The site on this target, an extradiol ring-cleavage dioxygenase LigAB LigA subunit domain-containing protein from Chloroflexota, posed a problem of mixed chemistry. Its largely helical surface set leucine, isoleucine and alanine beside polar and charged side chains, so an antibody Fv had to cover the hydrocarbon without leaving buried polar groups short of partners. None of the binders described here was made or assayed, and their structures and binding effects alike are predictions.

Target sequence: MSSLQLNAIATRALLDNQFQAAILNGPRRERLNDFDLSEEEIEAVMSIEAPNVDLFIRRLGHLMTTPHLAA

Starting Fv: VH: QVQLVQSGAEVKKPGASVKVSCKASGYTFTDYLINWVRQATGQGLEWMGGMIVENGETGYAQKFQGRVTMTTNTAISTAYMELSSLRSEDTAVYYCVRQLNLFLPKNFGIALDPWGQGTLVTVSS VL: QSVLTQPPSASGTPGQRVTISCSGSSSNIGAFGVSWYQQLPGTAPKLLIYSNNKRPSGVPDRFSGSKSGTSASLAIGGLQSEDEADYYCAAADSSSNTLGVFGGGTRLTVL

Structure prediction before any mutation:
């Protein structure tokens, strides 16, 4: 996963309540299409289960420790 | 090396607008965020808003909603902050600052580095 | 929304160790890494500590940071007269639609 795209996702989730709601409890895949992500990267983000934005961002950060997802 | 250089001091009357520029150098401008932070004389730091430079998305502190606009010209690596309907309470030093998002396992954080030199905006009648 | 709480002032004598506290909540310090900024008189703030306890290049190792729960602390050992400055903590905040929240600042006087 590209650090640039992870930074953009995390930042937008903090700045934008509508994006945050969509990523946590709504049409996450549709919102992820706004970013330059491969299908493998989209599926990795889609697999994140988190009850709040804090845990979502933390688990998003775990994708950077998985080299095969680097952009 | 990495630096942000801001436009010079401004003197404005109440009701006017001000637009401060912030030119970035030494890094890829679109890879990071830009924040704007102000500081009235003898006061603390106050976050005004920030921008994801790559896509132009902004977030503004509620206090400034409707009065602040943050924009960029990526061709010249420059960010802008415009504050309208100025009041004497808006007299402050205005800083642009680059935001670094720091992903570590179990520890997402931000760092603000570097800061611009600051732009004094004085609002007086 | 939630402002990080710092003591408004602190003091020490040269050579001593001084700590500056920063108290927040589960939506900021409890969830995210803390950064600290030094502002010398008449200058822009400068990044001093990031990710709770890491120093950028050029920051002396007598500056250290720590975090426990929803509170953070900046420690300055071997206090020097040039450490007289204002110090700010900052963190991301998940509850306020802001990229970061600042503490109110602590003015450190070296006696």

Numbering runs sequentially along each chain and follows no antibody scheme. Binder residues are marked VH or VL, and the others belong to the target.

In the starting model, CDR-H3 laid VH Phe103 and VH Phe108 across a hydrophobic patch around target Ala10, while VH Asn101 hydrogen-bonded to target Asn7 and Thr11. VH Glu57 formed a salt bridge with target Arg12, and the VL loops reached target Leu15, Asn17, Asp54 and Ile57. This design was the first reference, meaning the best design so far, on which each trial was built and against which it was judged.

The first trial changed VL Phe32 to Ala, and predicted binding was reduced. This CDR-L1 ring had rested against target Asp54 and Ile57, and without it the Fv could not be placed reliably on the target. There were thus no new contacts to inspect, but a methyl group probably fell well short of the surface that the ring had covered.

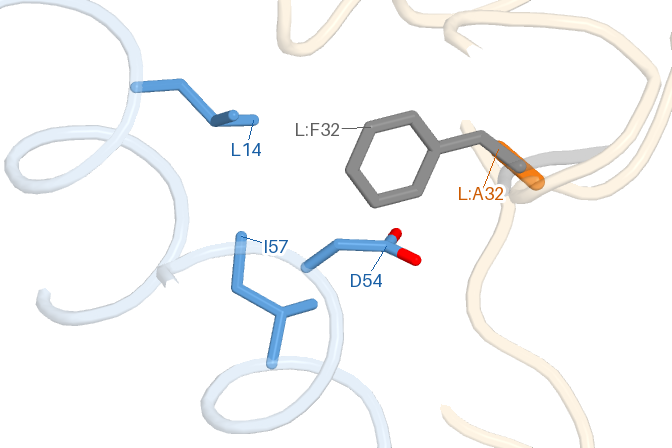
VL Phe32 to Ala, with the old side chain in gray, the new one in orange, and target Leu14, Asp54 and Ile57 in blue. Dashes in these pictures mark polar contacts in a single prediction; the text follows the consensus of the predictions, so the two can differ.

Replacing VH Thr30 with Val left predicted binding essentially unchanged. The threonine, in CDR-H1, had only grazed target Leu4, and the valine made no lasting contact. Exchanging a hydroxyl for a methyl apparently mattered little so far out on the rim, and the reference stayed as it was.

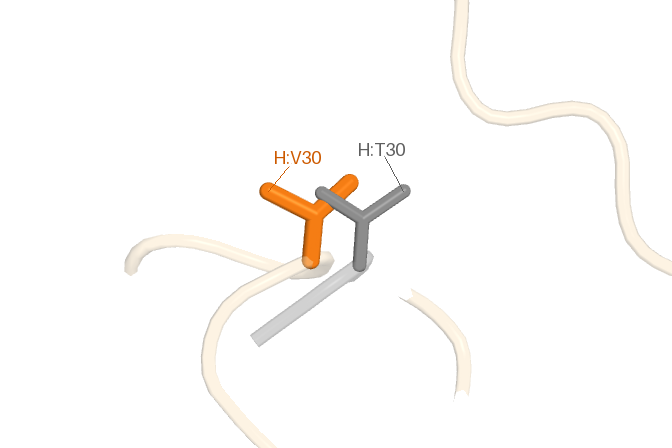
VH Thr30 to Val, with no target residue near enough to be drawn.

The next trial combined VH Leu33 to Gln with VH Phe108 to Gln, and the variant was less likely to bind, by the model. The CDR-H1 leucine had leaned on target Thr11, and the phenylalanine had covered target Ala10, Leu14 and Ile57. No dependable binding mode emerged with the glutamines. Amides are costly to strip of water against hydrocarbon, which may explain the loss, although it could not be assigned to either replacement alone.

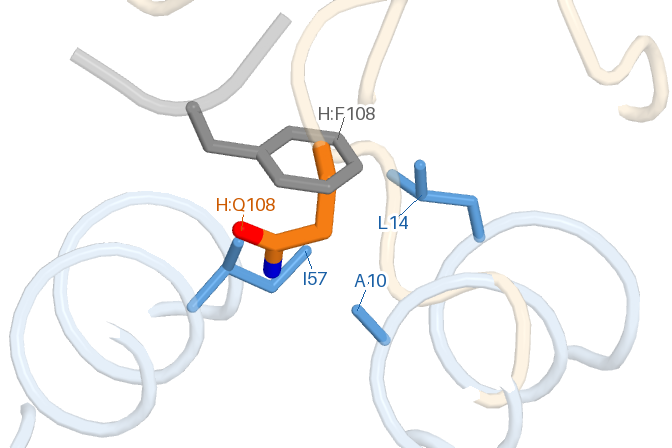
VH Phe108 to Gln, with the variant superposed on the earlier design's pose beside target Ala10, Leu14 and Ile57.

With VH Asn101 to Thr, predicted affinity was lower. The asparagine had lain against target Asn7 and hydrogen-bonded to its backbone and to target Thr11, whereas the variant's position on the target was uncertain. Threonine is also polar, but it is shorter and branches close to the main chain, so it presumably could not reproduce the amide's geometry.

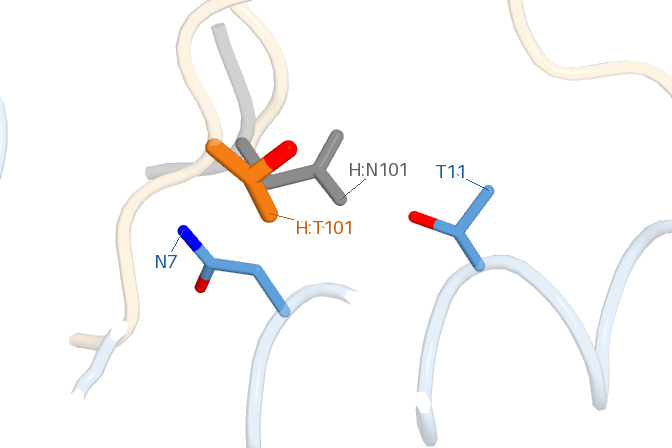
VH Asn101 to Thr, shown with target Asn7 and Thr11.

Pairing VH Gly59 to Ala with VL Phe32 to Val reduced predicted binding. The CDR-H2 glycine had been in marginal contact with target Leu15, the ring had met target Asp54 and Ile57, and the variant gave no trustworthy complex. Together with the first trial, this suggested that VL position 32 needed a large side chain, though the added methyl at VH position 59 may also have contributed.

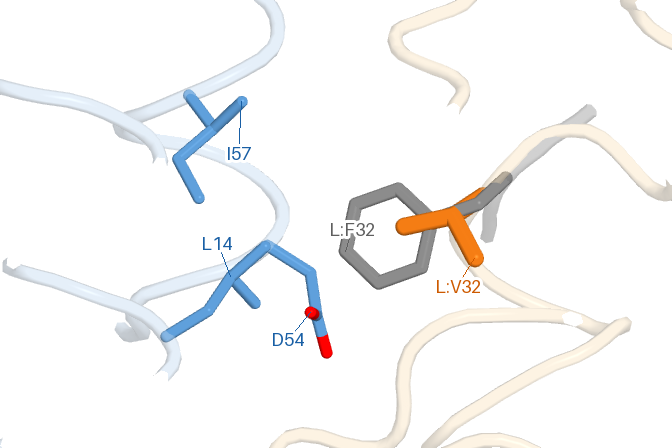
VL Phe32 to Val, shown with target Leu14, Asp54 and Ile57.

VH Asn107 to Asp, in CDR-H3, improved predicted binding. Neither side chain held a persistent contact with the target, and the differences appeared elsewhere. VH Gln99 gained a hydrogen bond to target Thr11 and VH Phe103 reached target Ile57, while packing was lost between VH Ile52 and target Thr11 and between VH Asn101 and target Asn7. The carboxylate may have been attracted to nearby target Arg58, or may have altered how the loop sat, but the contacts established neither. This variant became the reference.

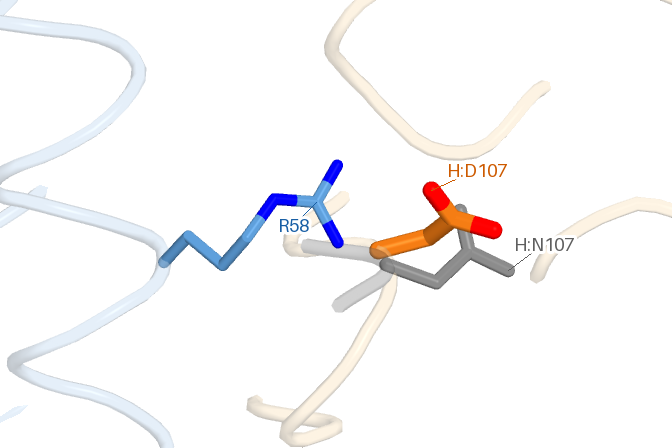
VH Asn107 to Asp, shown with target Arg58.

Predicted affinity was about the same after VL Ser26 to Phe. Both residues at this CDR-L1 position merely brushed target Asp54. A large ring offers little unless it has a surface to lie on, and this one seemed to find none. The serine was retained.

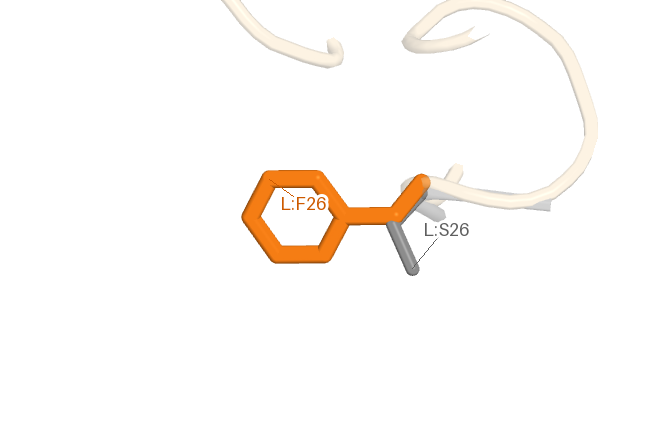
VL Ser26 to Phe, with no target residue within drawing distance.

Changing VL Asp93 to Tyr in CDR-L3 made the Fv less likely to bind, by the model. Aspartate and tyrosine each had only a glancing contact with target Leu14, so the interface did not explain the result. One possibility was that the bulkier residue disturbed a loop whose other members engaged the target directly.

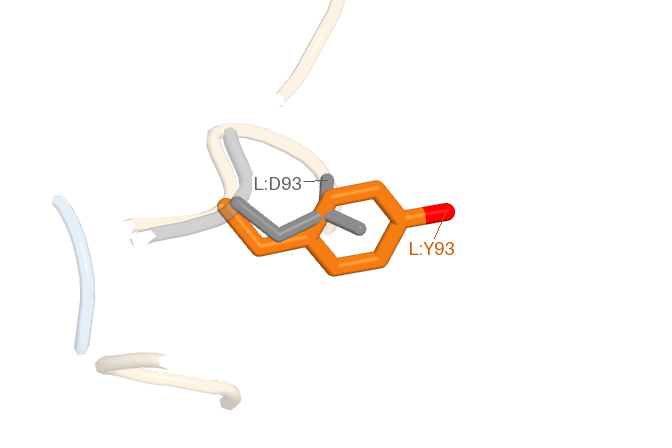
VL Asp93 to Tyr, with no target residue close enough to appear.

A further trial took VH Asp107 to Tyr, and predicted affinity was lower. Like the aspartate, the tyrosine made no stable contact of its own. However, the hydrogen bond from VH Gln99 to target Thr11 disappeared and VH Phe103 left target Leu60, although VH Asn101 again settled against target Asn7. Aspartate had now outperformed both a neutral amide and an aromatic ring, consistent with an indirect benefit from its charge.

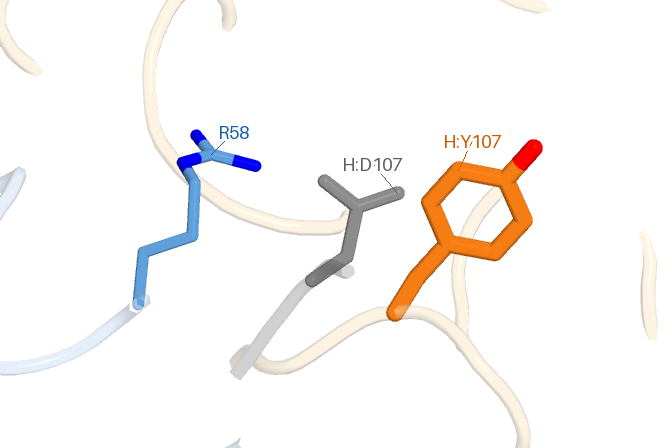
VH Asp107 to Tyr, shown with target Arg58.

With VH Glu54 to Met, in CDR-H2, predicted affinity was higher. The glutamate had hydrogen-bonded to target Gln5, while the methionine lay along both Leu4 and Gln5. An exposed hydrogen bond often earns little because water competes for it, and a flexible nonpolar chain probably gained more by covering the leucine. The new reference carried VH Met54 alongside VH Asp107.

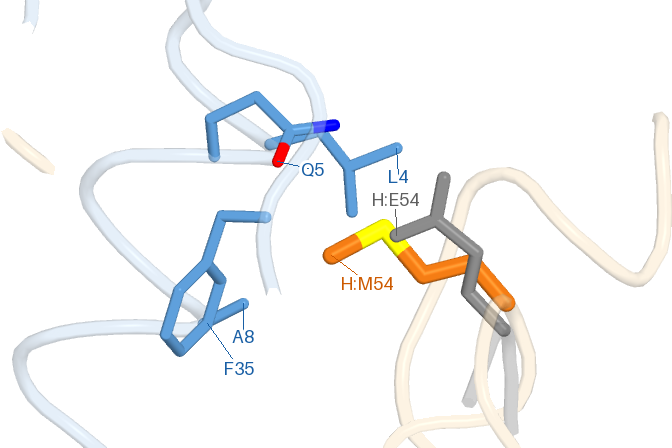
VH Glu54 to Met, shown with target Leu4, Gln5, Ala8 and Phe35.

VH Asn101 to Trp reduced predicted binding. In the current reference the asparagine sat against target Ser3 and Leu4. The indole instead spread over target Asn7, Thr11 and Leu14 and hydrogen-bonded to Thr11, while VH Phe108 lost its hold on Leu14. The tryptophan looked well engaged on its own, but it may have taken that surface at its neighbor's expense.

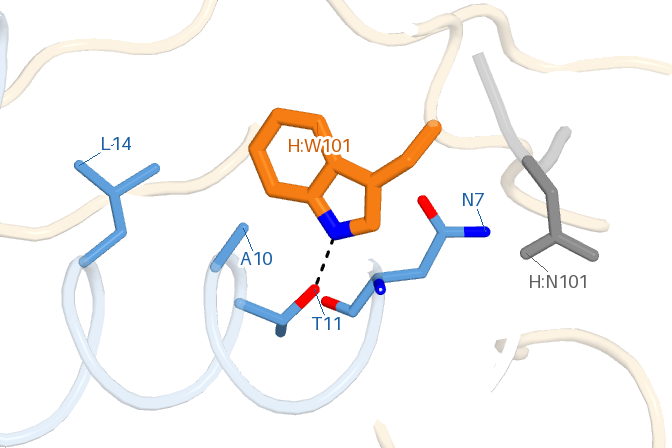
VH Asn101 to Trp, with the old binder superposed on the new pose beside target Asn7, Ala10, Thr11 and Leu14.

Shortening VH Leu33 to Val gave a design that was more likely to bind, by the model. Valine kept the contact with target Thr11. Elsewhere contacts were only lost, namely VH Ile52 with target Ala8, VH Met54 with target Leu4, and VL Phe32 with target Asp54. These changes did not account for the gain, though a more compact nonpolar group may have fitted the threonine with less strain. The valine was carried forward in the reference.

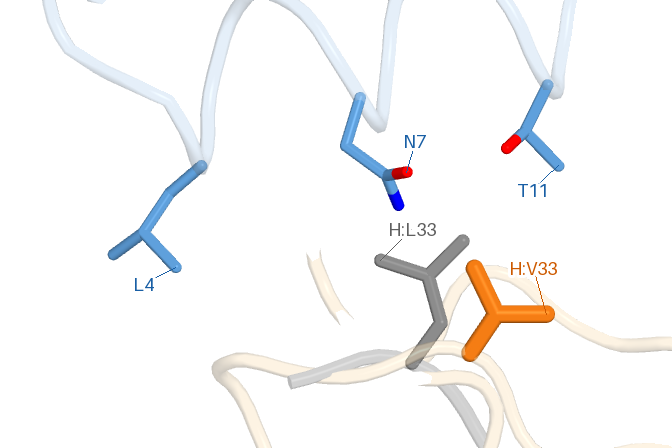
VH Leu33 to Val, shown with target Leu4, Asn7 and Thr11.

VH Asn101 to Thr then came up on this newer background, and predicted binding was greatly reduced. The asparagine had been touching target Leu4 and Asn7. The threonine stayed against Asn7 and hydrogen-bonded to it through its own backbone, and VH Pro105 picked up target Thr65. Little in these contacts accounted for so large a drop. Since threonine had fared poorly on both backgrounds, and tryptophan had too, asparagine may have mattered for the shape of CDR-H3 as well as for what it touched.

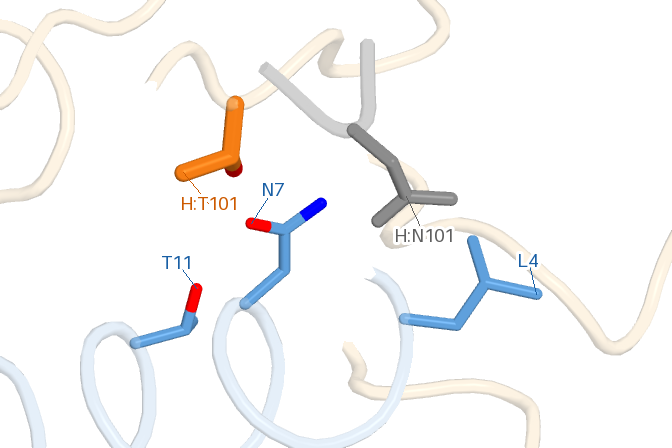
VH Asn101 to Thr, shown with target Leu4, Asn7 and Thr11.

VH Leu102 to Ile and VH Ile110 to Val were made together in CDR-H3, and predicted binding was improved. The leucine had scarcely reached target Asn7, whereas the new isoleucine made a main-chain hydrogen bond to it and rested on target Ala10. VH position 110 had no consistent target contact before or after. VH Ile52 and VH Met54 recovered target Ala8 and Leu4, respectively, and VH Phe108 shifted from target Ile57 to Gly61. The loop appeared to have reseated, but either replacement could have caused that, and both entered the reference.

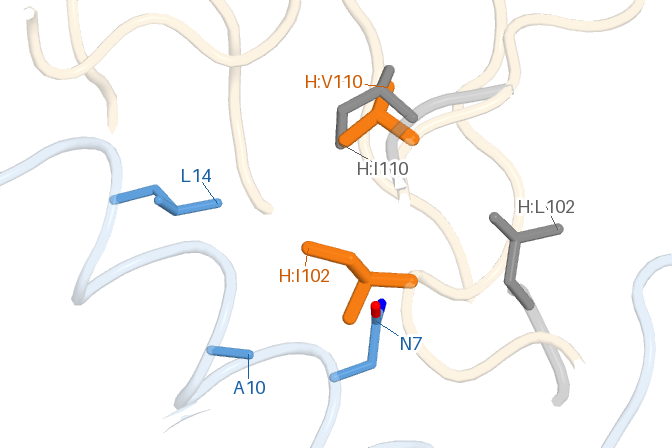
VH Leu102 to Ile and VH Ile110 to Val, with the old binder superposed on the new pose beside target Asn7, Ala10 and Leu14.

Taking VH Val33 to Gly lowered predicted affinity. The valine's contact with target Thr11 vanished with the side chain. VH Gln99 and VH Asn101 gained hydrogen bonds to that threonine, and the latter also bonded to the backbone of target Asn7. However, VH Ile102 lost its bond to Asn7, and VH Phe103 withdrew from target Ile57 and Leu60. The added polar contacts seemingly did not repay the lost packing, suggesting that VH position 33 was best filled by something smaller than leucine that still reached the target.

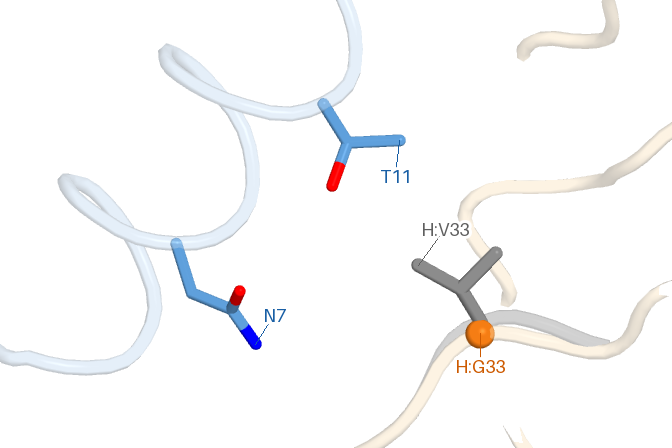
VH Val33 to Gly, shown with target Asn7 and Thr11.

The best design overall therefore carried Leu33 to Val, Glu54 to Met, Leu102 to Ile, Asn107 to Asp and Ile110 to Val, all in VH. Its predicted affinity was far higher than that of the starting Fv, and its interface was modelled with confidence.

Final Fv: VH: QVQLVQSGAEVKKPGASVKVSCKASGYTFTDYVINWVRQATGQGLEWMGGMIVMNGETGYAQKFQGRVTMTTNTAISTAYMELSSLRSEDTAVYYCVRQLNIFLPKDFGVALDPWGQGTLVTVSS VL: QSVLTQPPSASGTPGQRVTISCSGSSSNIGAFGVSWYQQLPGTAPKLLIYSNNKRPSGVPDRFSGSKSGTSASLAIGGLQSEDEADYYCAAADSSSNTLGVFGGGTRLTVL

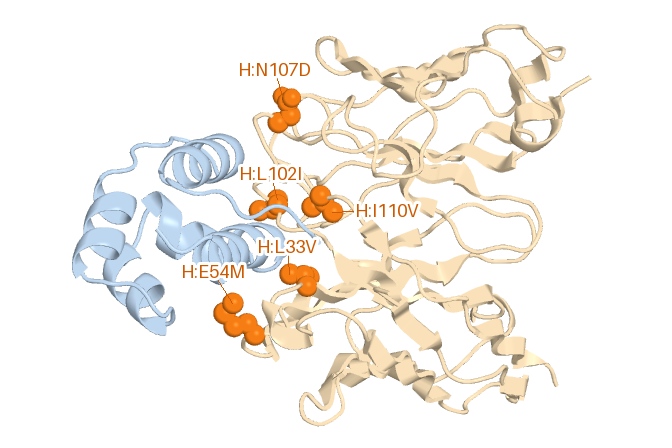
The whole final complex, with the target in pale blue, the binder in pale orange, and the side chains that differ from the start as orange spheres.

The predictions favored a binder that covered the target's helices with aromatic and aliphatic side chains. In the final model, VH Phe103 lay among target Leu6, Asn7, Ala10, Ile57, Leu60, Gly61 and Met64. VL Phe32 covered target Leu14 and Ile57, VH Phe108 met target Arg58 and Gly61, and VH Trp47 and VL Leu99 shared target Leu15. Polar pairs surrounded them, joining VH Glu57 to target Arg12, VL Ser94 to target Asp54, and VL Asn97 to target Asn17. Of these binder residues only VL Phe32 was replaced on its own, so the case for the others rested mainly on their modelled contacts.

Elsewhere the predictions preferred a compact valine at VH position 33 against target Thr11, a flexible nonpolar methionine at VH 54 beside target Leu4, asparagine at VH 101, aspartate at VH 107, and VH Ile102 with VH Val110 as a pair. They argued against shrinking VL Phe32, removing the side chain at VH 33, or putting glutamine at both VH 33 and VH 108. They also disfavored threonine or tryptophan at VH 101, even where new hydrogen bonds appeared, and tyrosine in place of the aspartates at VH 107 and VL 93.